# Lecture Notes: A Nanobody Against a Bacterial HMA Domain

The target is an HMA domain-containing protein from Bacillota.

Target sequence: MKEIKIHIEGMKCEGCVNRVKNVIGSLKDVSTYDVSLENKELVATVKKEKVIPEILSKIDALGFTASVEE

Starting nanobody, numbered, like the target, sequentially along the chain: QVQLVESGGGLVQAGGSLRLSCAASGRTLYLVTYGWFRQAPGKERESVAAISIGGSRTHYADSVKGRFTISRDNSKNTVYLQMNSLKPEDTAVYYCAALRSYAGLDPEEYKYWGQGTQVTVSS

Modelled complex:
Amino acid sequence: MKEIKIHIEGMKCEGCVNRVKNVIGSLKDVSTYDVSLENKELVATVKKEKVIPEILSKIDALGFTASVEE
Amino acid sequence: QVQLVESGGGLVQAGGSLRLSCAASGRTLYLVTYGWFRQAPGKERESVAAISIGGSRTHYADSVKGRFTISRDNSKNTVYLQMNSLKPEDTAVYYCAALRSYAGLDPEEYKYWGQGTQVTVSS
């Protein structure tokens, strides 16, 4: 399993955080996830790296930006 | 270490349609913006269209609005450009480009580039 950090711009309240959690929680290959409004960040553990583009795509589709932090 | 390969170019009569494809391979997992650009002989590279990985952000050059559509199939890691109502002025080499950050139509922002596919529109 691999831990990734994704920077997210556009989340302005806990409602935004919950929308991100809902779409990420639906992904079978995401084992754990934590979304921080304060840090503008998703920290996730993934079972397969190929789920990463899907994570990015789903956050983008909500109207937020998402990029992997390195 | 990102490879972008364009296909679907060719010769078509004015008023016709073509669909270009761009397949991405290699270290593609973090790419979030894809674009199409074109260059005719003796001319500067011109922006055509851009799309974000989830489709929430799309951009089109004024010269192609209403005629071209950019789209993406994430399951195939492929970006498309549907070109309708083609004109001789659309004749160019079309390039796919990509980036790990969000960008619009400025080609200088894009890091990864394909080798291009020729589109020729005859009158």

Every structure and every outcome described here was computed, not measured at the bench.

1. Following Leu31Ile + Gly54Ala, the complex with the target was predicted to be more stable. Both became part of the template. Position 31, in CDR1, had no steady target contact before or after. In CDR2, Gly54 had offered only a backbone hydrogen bond to target Asp60; Ala54 kept it and also lay against target Ser57, Asp60 and Ala61. The added methyl group probably helped, although Val32 lost its contact with target Leu56, and Gly55 and Ser56 lost backbone hydrogen bonds to Asp60.

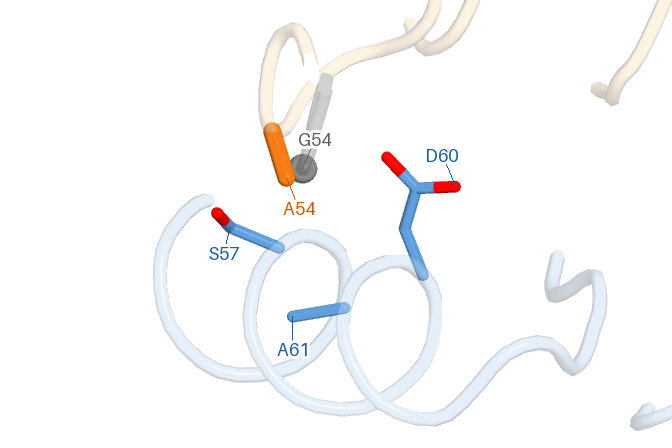
Close-up of Gly54Ala near target Ser57, Asp60 and Ala61, with the old side chain in gray, the new one in orange and the target's residues in blue. Throughout, dashed lines are the polar contacts of just the one model drawn; a bond that most other predictions lack is treated as absent in the text.

2. The Leu29Phe + Leu99Ala + Glu109Ala variant looked like a far worse binder than the running best, by prediction, so the template was unchanged. In CDR1, Leu29 had rested on target Glu49 and Pro53; Phe29 kept both and added Lys50. Positions 99 and 109, in CDR3, had no steady target contact either way. Elsewhere, Ile53 lost Leu56, but Arg27 gained a salt bridge with Glu49, Tyr30 a hydrogen bond to Lys2, and Val32 a contact with Leu56. These contacts do not explain so large a loss.

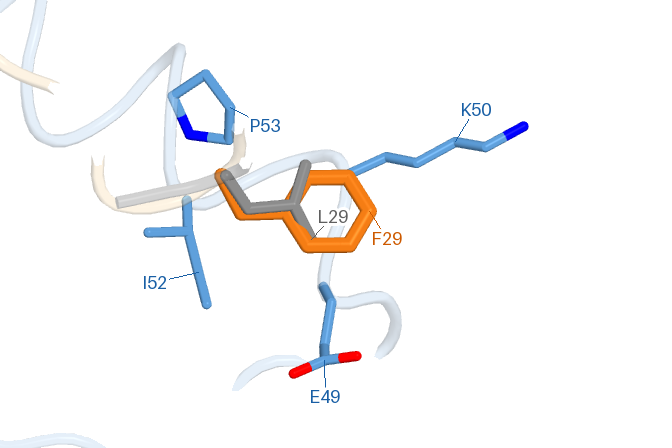
Close-up of Leu29Phe with target Glu49, Lys50, Ile52 and Pro53.

3. In the event of Leu29Phe + Val32Thr + Ser101Glu, affinity for the target would probably decrease sharply. The template therefore kept its own residues. Phe29 again touched target Glu49, Lys50 and Pro53. Position 32, also in CDR1, made only slight contact with target Leu56 and Ala66, as valine or as threonine. In CDR3, Ser101 had grazed Ala66 and Ser67, whereas Glu101 settled against Ser67. Nothing in these contacts accounts for the drop, and the three replacements cannot be separated.

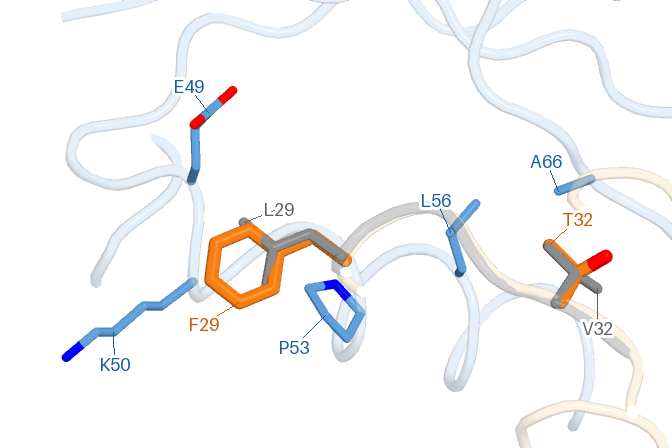
Close-up of Leu29Phe and Val32Thr with target Glu49, Lys50, Pro53, Leu56 and Ala66.

4. Assuming the binder acquired Val32Thr + Thr33Asp + Leu99Ala, the complex with the target was predicted to be more stable. All three joined the template. Thr32 kept the same slight contact with target Leu56 and Ala66, while positions 33 and 99 made no steady contact before or after. The gain is thus not explained at the interface. Val32Thr and Leu99Ala had each appeared in a weaker variant, so neither rules out improvement when its companions differ.

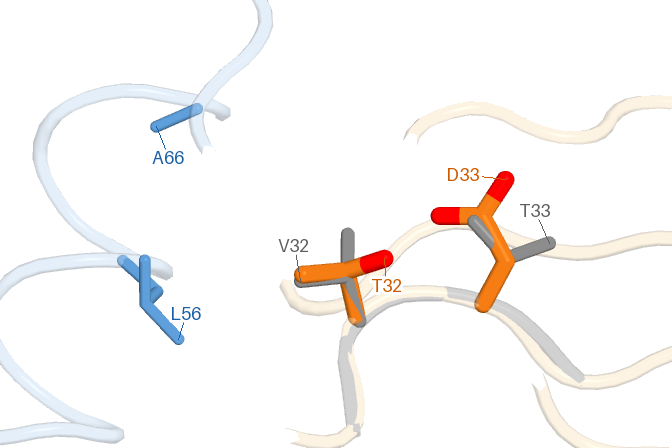
Close-up of Val32Thr and Thr33Asp with target Leu56 and Ala66.

5. Change: Tyr30Asp + Ser56Thr + Ser101Lys. Effect on the binder's predicted hold on the target: much looser. None was adopted. In CDR1, Tyr30 had covered target Ile52 and Val68; Asp30 reached only Val68. In CDR2, Thr56 kept a hydrogen bond to Asp60 but lost Ser56's other bond, to that residue's backbone, and its close packing. Lys101 still made light contact with Ser67, while neighboring Arg100 lost its salt bridge with Glu70. A small, charged aspartate probably suits the greasy Ile52 and Val68 poorly.

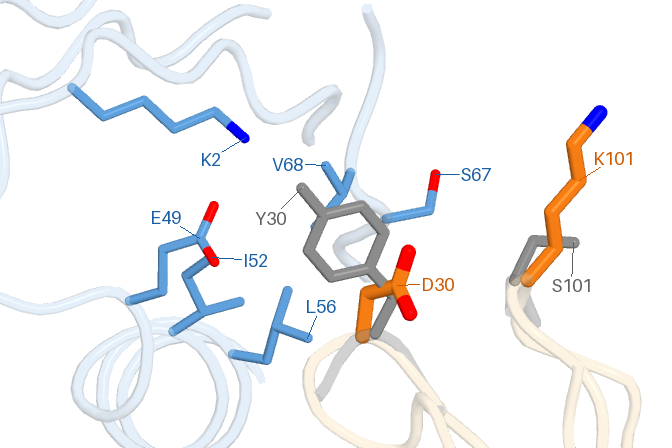
Close-up of Tyr30Asp and Ser101Lys with target Lys2, Glu49, Ile52, Leu56, Ser67 and Val68.

6. Following Ile31Tyr + Arg57Asn + Tyr102Gln, the complex with the target was predicted to be far less stable, and the template stood. Ile31 had lightly touched target Leu56. In CDR2, the Arg57 side chain had hydrogen-bonded to the backbone of Gly63, and in CDR3 Tyr102 had rested on Thr65. The variant's modelled placement was too uncertain to show new contacts. Asparagine is shorter than arginine and may not have reached Gly63, but any of the three could be responsible.

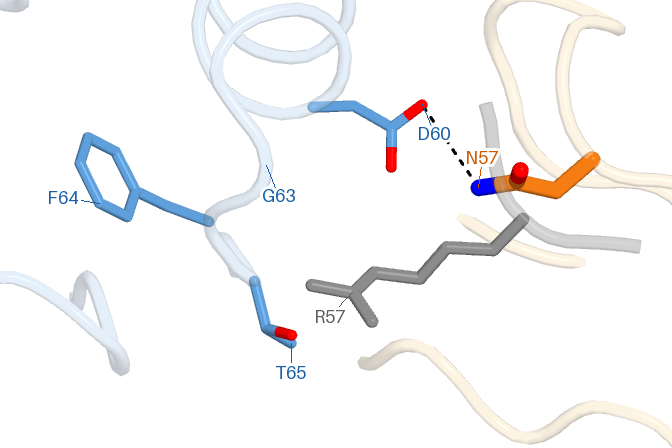
Close-up of Arg57Asn with target Asp60, Gly63, Phe64 and Thr65.

7. The Asp33Thr + Ile53Ala + Ala99Gly variant looked like a far worse binder than the running best, by prediction, and was set aside. Positions 33 and 99 had no steady target contact in the template. Ile53, in CDR2, lay against target Pro53, Leu56, Ser57 and Asp60, and its backbone hydrogen-bonded to Asp60. No reliable docked structure emerged for the variant. Alanine is much smaller than isoleucine, so it probably filled that surface less well.

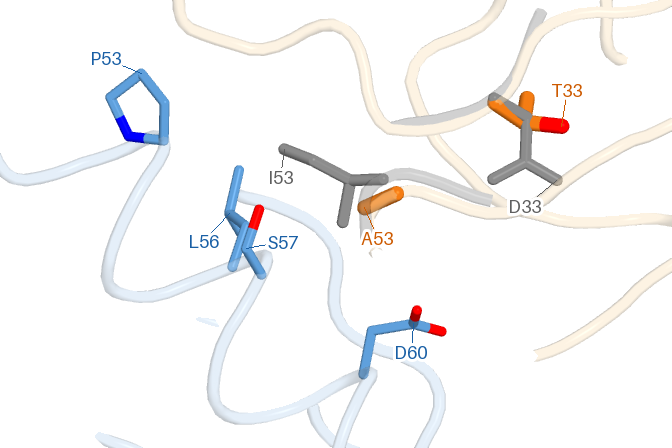
Close-up of Ile53Ala and Asp33Thr with target Pro53, Leu56, Ser57 and Asp60.

8. In the event of Leu29Phe + Tyr30Gly + Ala54Tyr, affinity for the target would probably decrease greatly. The template did not change. It had Leu29 on target Glu49 and Pro53, Tyr30 on Ile52 and Val68, and Ala54 against Ser57, Asp60 and Ala61. The variant's own contacts could not be read with confidence. Glycine has no side chain to cover Ile52 and Val68, a plausible cause, though the bulky Tyr54 may have contributed.

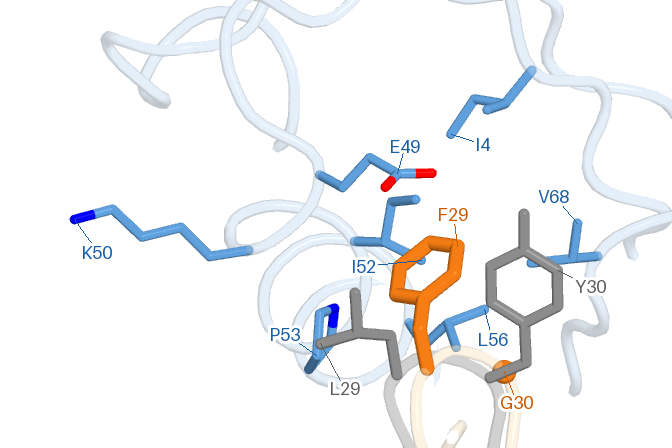
Close-up of Leu29Phe and Tyr30Gly, laid onto the earlier design's pose, with target Ile4, Glu49, Lys50, Ile52, Pro53, Leu56 and Val68.

9. Assuming the binder acquired Leu29Met + Ile53Tyr, the complex with the target was predicted to be far less stable. Neither replacement was kept. Leu29 had touched target Glu49 and Pro53, and Ile53 had spanned Pro53, Leu56, Ser57 and Asp60. The model gave no dependable position for Met29 or Tyr53. Tyrosine is larger than isoleucine and may not have fitted the same space, but the pair leaves the cause open.

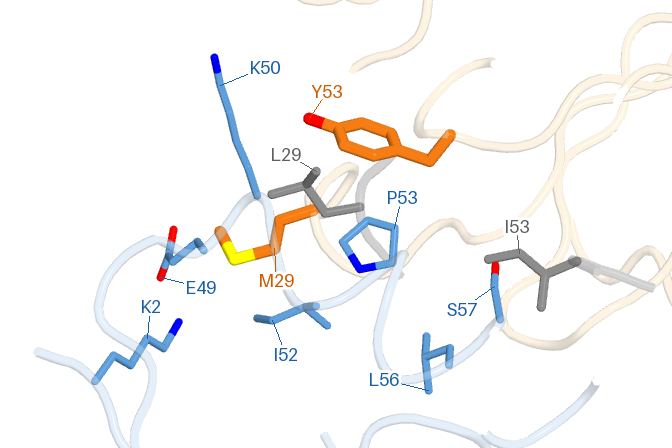
Close-up of Leu29Met and Ile53Tyr with target Lys2, Glu49, Lys50, Ile52, Pro53, Leu56 and Ser57.

10. Change: Ile53Leu + Ser101Tyr. Effect on the binder's predicted hold on the target: much looser. The template held its place. Ile53 had its usual broad contact with target Pro53, Leu56, Ser57 and Asp60, and Ser101 only brushed Ser67. The binding arrangement was again unresolved. Leucine is as greasy as isoleucine but differently branched, so shape may matter at 53; the much larger Tyr101 is an equally possible culprit.

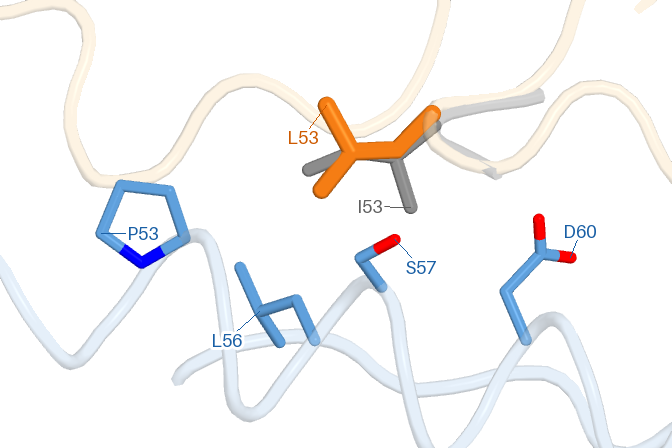
Close-up of Ile53Leu with target Pro53, Leu56, Ser57 and Asp60.

11. Following Leu29Ser + Ala54Gly + Gly55Ser, the complex with the target was predicted to be far less stable, so nothing was carried forward. Leu29 had lain on target Glu49 and Pro53, Ala54 on Ser57, Asp60 and Ala61, and Gly55 had made slight contact with Asp60. With no trustworthy pose, the replacements' contacts are unknown. Serine is small and polar, and glycine lacks alanine's methyl group, so greasy contact was probably lost at both 29 and 54.

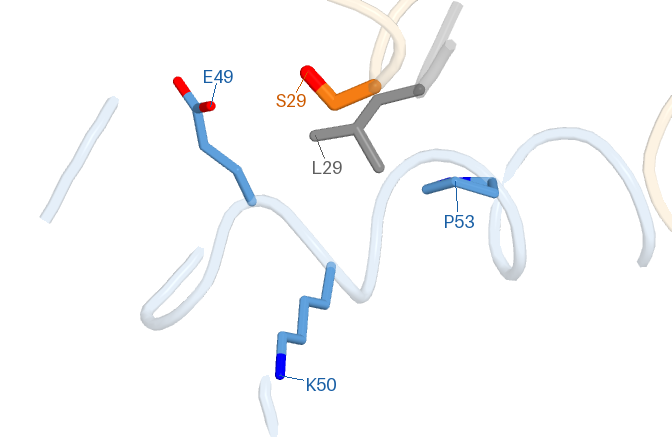
Close-up of Leu29Ser with target Glu49, Lys50 and Pro53.

12. The Asp33Thr + Ile53Ala + Ala54Gly variant looked like a far worse binder than the running best, by prediction, and the template remained in use. Position 33 had no steady target contact, whereas Ile53 and Ala54 together covered target Pro53, Leu56, Ser57, Asp60 and Ala61. The modelled complex was too unsure to compare contact by contact. Trimming two adjacent side chains probably left this surface less well covered.

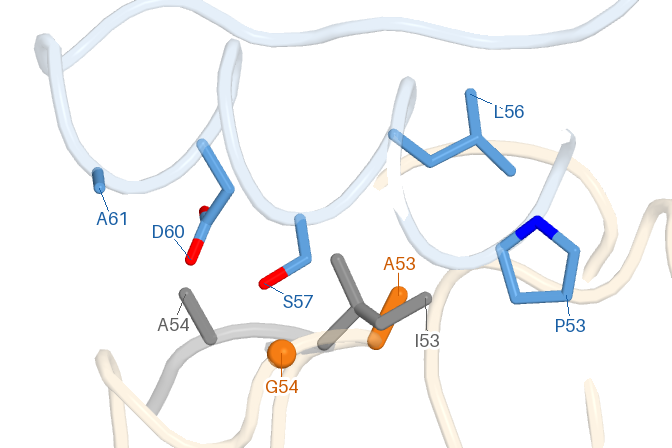
Close-up of Ile53Ala and Ala54Gly with target Pro53, Leu56, Ser57, Asp60 and Ala61.

13. In the event of Leu29Ile + Tyr34Met + Thr58Ile, affinity for the target would probably increase. All three entered the template. Ile29 kept Leu29's contacts with target Glu49 and Pro53, and positions 34 (CDR1) and 58 (CDR2) had no steady contact before or after. Arg27, in CDR1, now formed a salt bridge with Glu49, though it also sat near the like-charged Lys2. That opposite-charge pairing may have helped, but no single replacement can be credited.

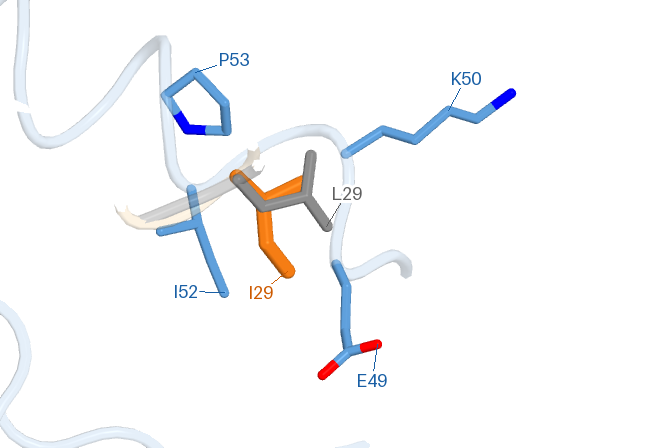
Close-up of Leu29Ile with target Glu49, Lys50, Ile52 and Pro53.

14. Assuming the binder acquired Ser52Met + Ser56Asp + Tyr102Leu, the complex with the target was predicted to be far less stable. The template was retained. Ser52 and Ser56, both in CDR2, had hydrogen-bonded to target Asp60, and Tyr102 had rested on Thr65. The variant's contacts could not be established. Asp56 would bring negative charge toward the negative Asp60, a likely source of repulsion, though the other two changes may also have hurt.

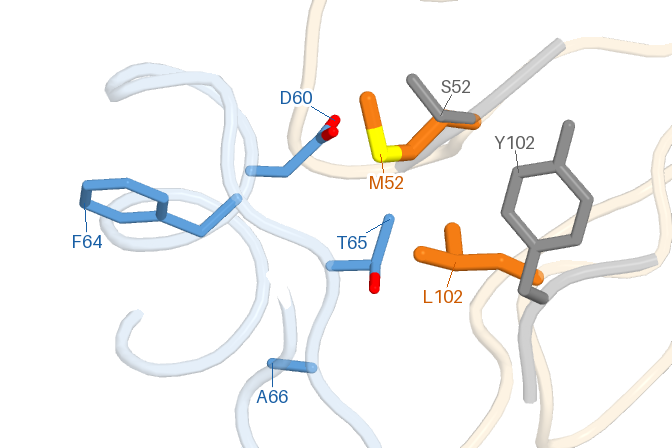
Close-up of Tyr102Leu and Ser52Met, laid onto the earlier design's pose, with target Asp60, Phe64, Thr65 and Ala66.

15. Change: Arg27Ser + Thr32Ser + Tyr102Lys. Effect on the binder's predicted hold on the target: much looser. The template kept all three original residues. Ser27 had no steady contact, losing the salt bridge with target Glu49 as well as the proximity to Lys2. Ser32 still grazed Ala66 but not Leu56, and Lys102 still lay on Thr65. Nearby, Ile29 exchanged Glu49 for Ile52, Tyr30 lost Ile52, and Ile53 lost Pro53. Losing the charge pair probably contributed.

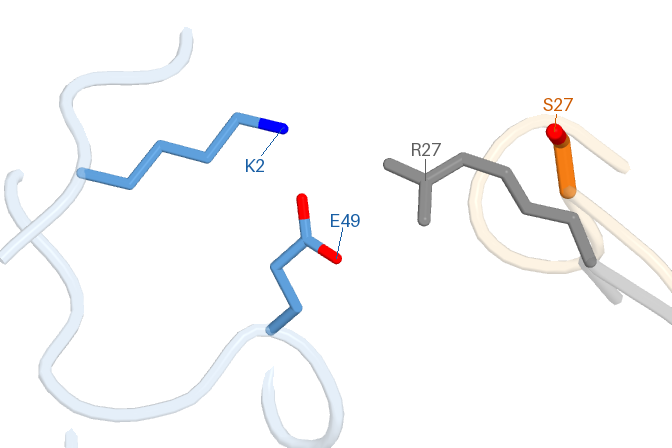
Close-up of Arg27Ser with target Lys2 and Glu49.

16. Following Ile53Val + Ser56Tyr, the complex with the target was predicted to be less stable, and neither replacement was accepted. Val53 kept target Leu56, Ser57 and Asp60, plus its backbone hydrogen bond to Asp60, but lost Pro53. Tyr56 touched Asp60 and Gly63 and made a backbone hydrogen bond to Asp60, but gave up the serine side chain's hydrogen bonds there. Thr32 gained Ser67, and Gly55 a backbone hydrogen bond to Asp60. Valine's smaller size probably explains the lost Pro53 contact.

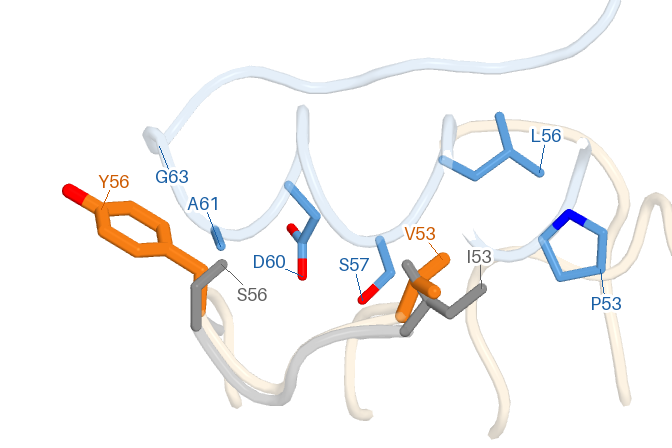
Close-up of Ile53Val and Ser56Tyr with target Pro53, Leu56, Ser57, Asp60, Ala61 and Gly63.

The best design overall was the template left by variant 13, predicted to be far better than the start. It carries Leu29Ile, Leu31Ile, Val32Thr, Thr33Asp, Tyr34Met, Gly54Ala, Thr58Ile and Leu99Ala.

Final nanobody: QVQLVESGGGLVQAGGSLRLSCAASGRTIYITDMGWFRQAPGKERESVAAISIAGSRIHYADSVKGRFTISRDNSKNTVYLQMNSLKPEDTAVYYCAAARSYAGLDPEEYKYWGQGTQVTVSS

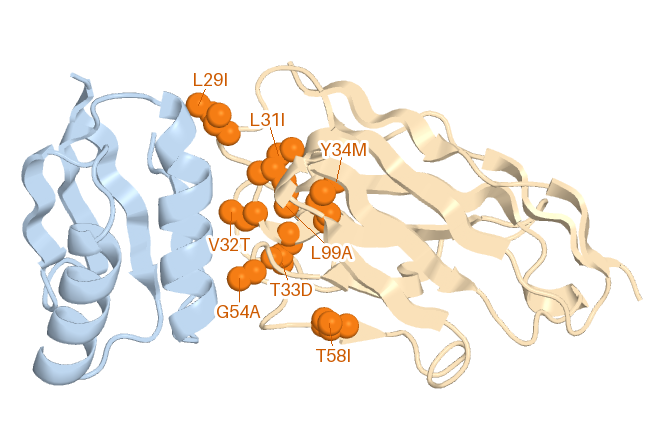
The whole final complex, with the target in pale blue, the binder in pale orange and the side chains that differ from the start as orange spheres.

What does this target want from a binder? The predictions favor a CDR2 that covers the helical surface around target Pro53, Leu56, Ser57, Asp60 and Ala61. Isoleucine is favored at 53: alanine, leucine, valine and tyrosine all appeared in weaker variants, though always with other changes. At 54, small alanine is favored over glycine or tyrosine, with the same caution. Serines at 52 and 56 suit Asp60 through hydrogen bonds; threonine, aspartate and tyrosine at 56 all came with losses.

In CDR1, the predictions favor a branched, greasy residue at 29, leucine or isoleucine, beside Glu49 and Pro53. Phenylalanine, methionine and serine there accompanied large losses, and for phenylalanine the contacts do not say why. Tyrosine at 30 suits Ile52 and Val68, while aspartate and glycine are best avoided. Arginine at 27 can pair with Glu49. In CDR3, tyrosine at 102 is favored beside Thr65; lysine kept that contact, yet its variant still fell far behind, so contact alone is no guarantee. Since no position was tested alone, each of these preferences remains provisional.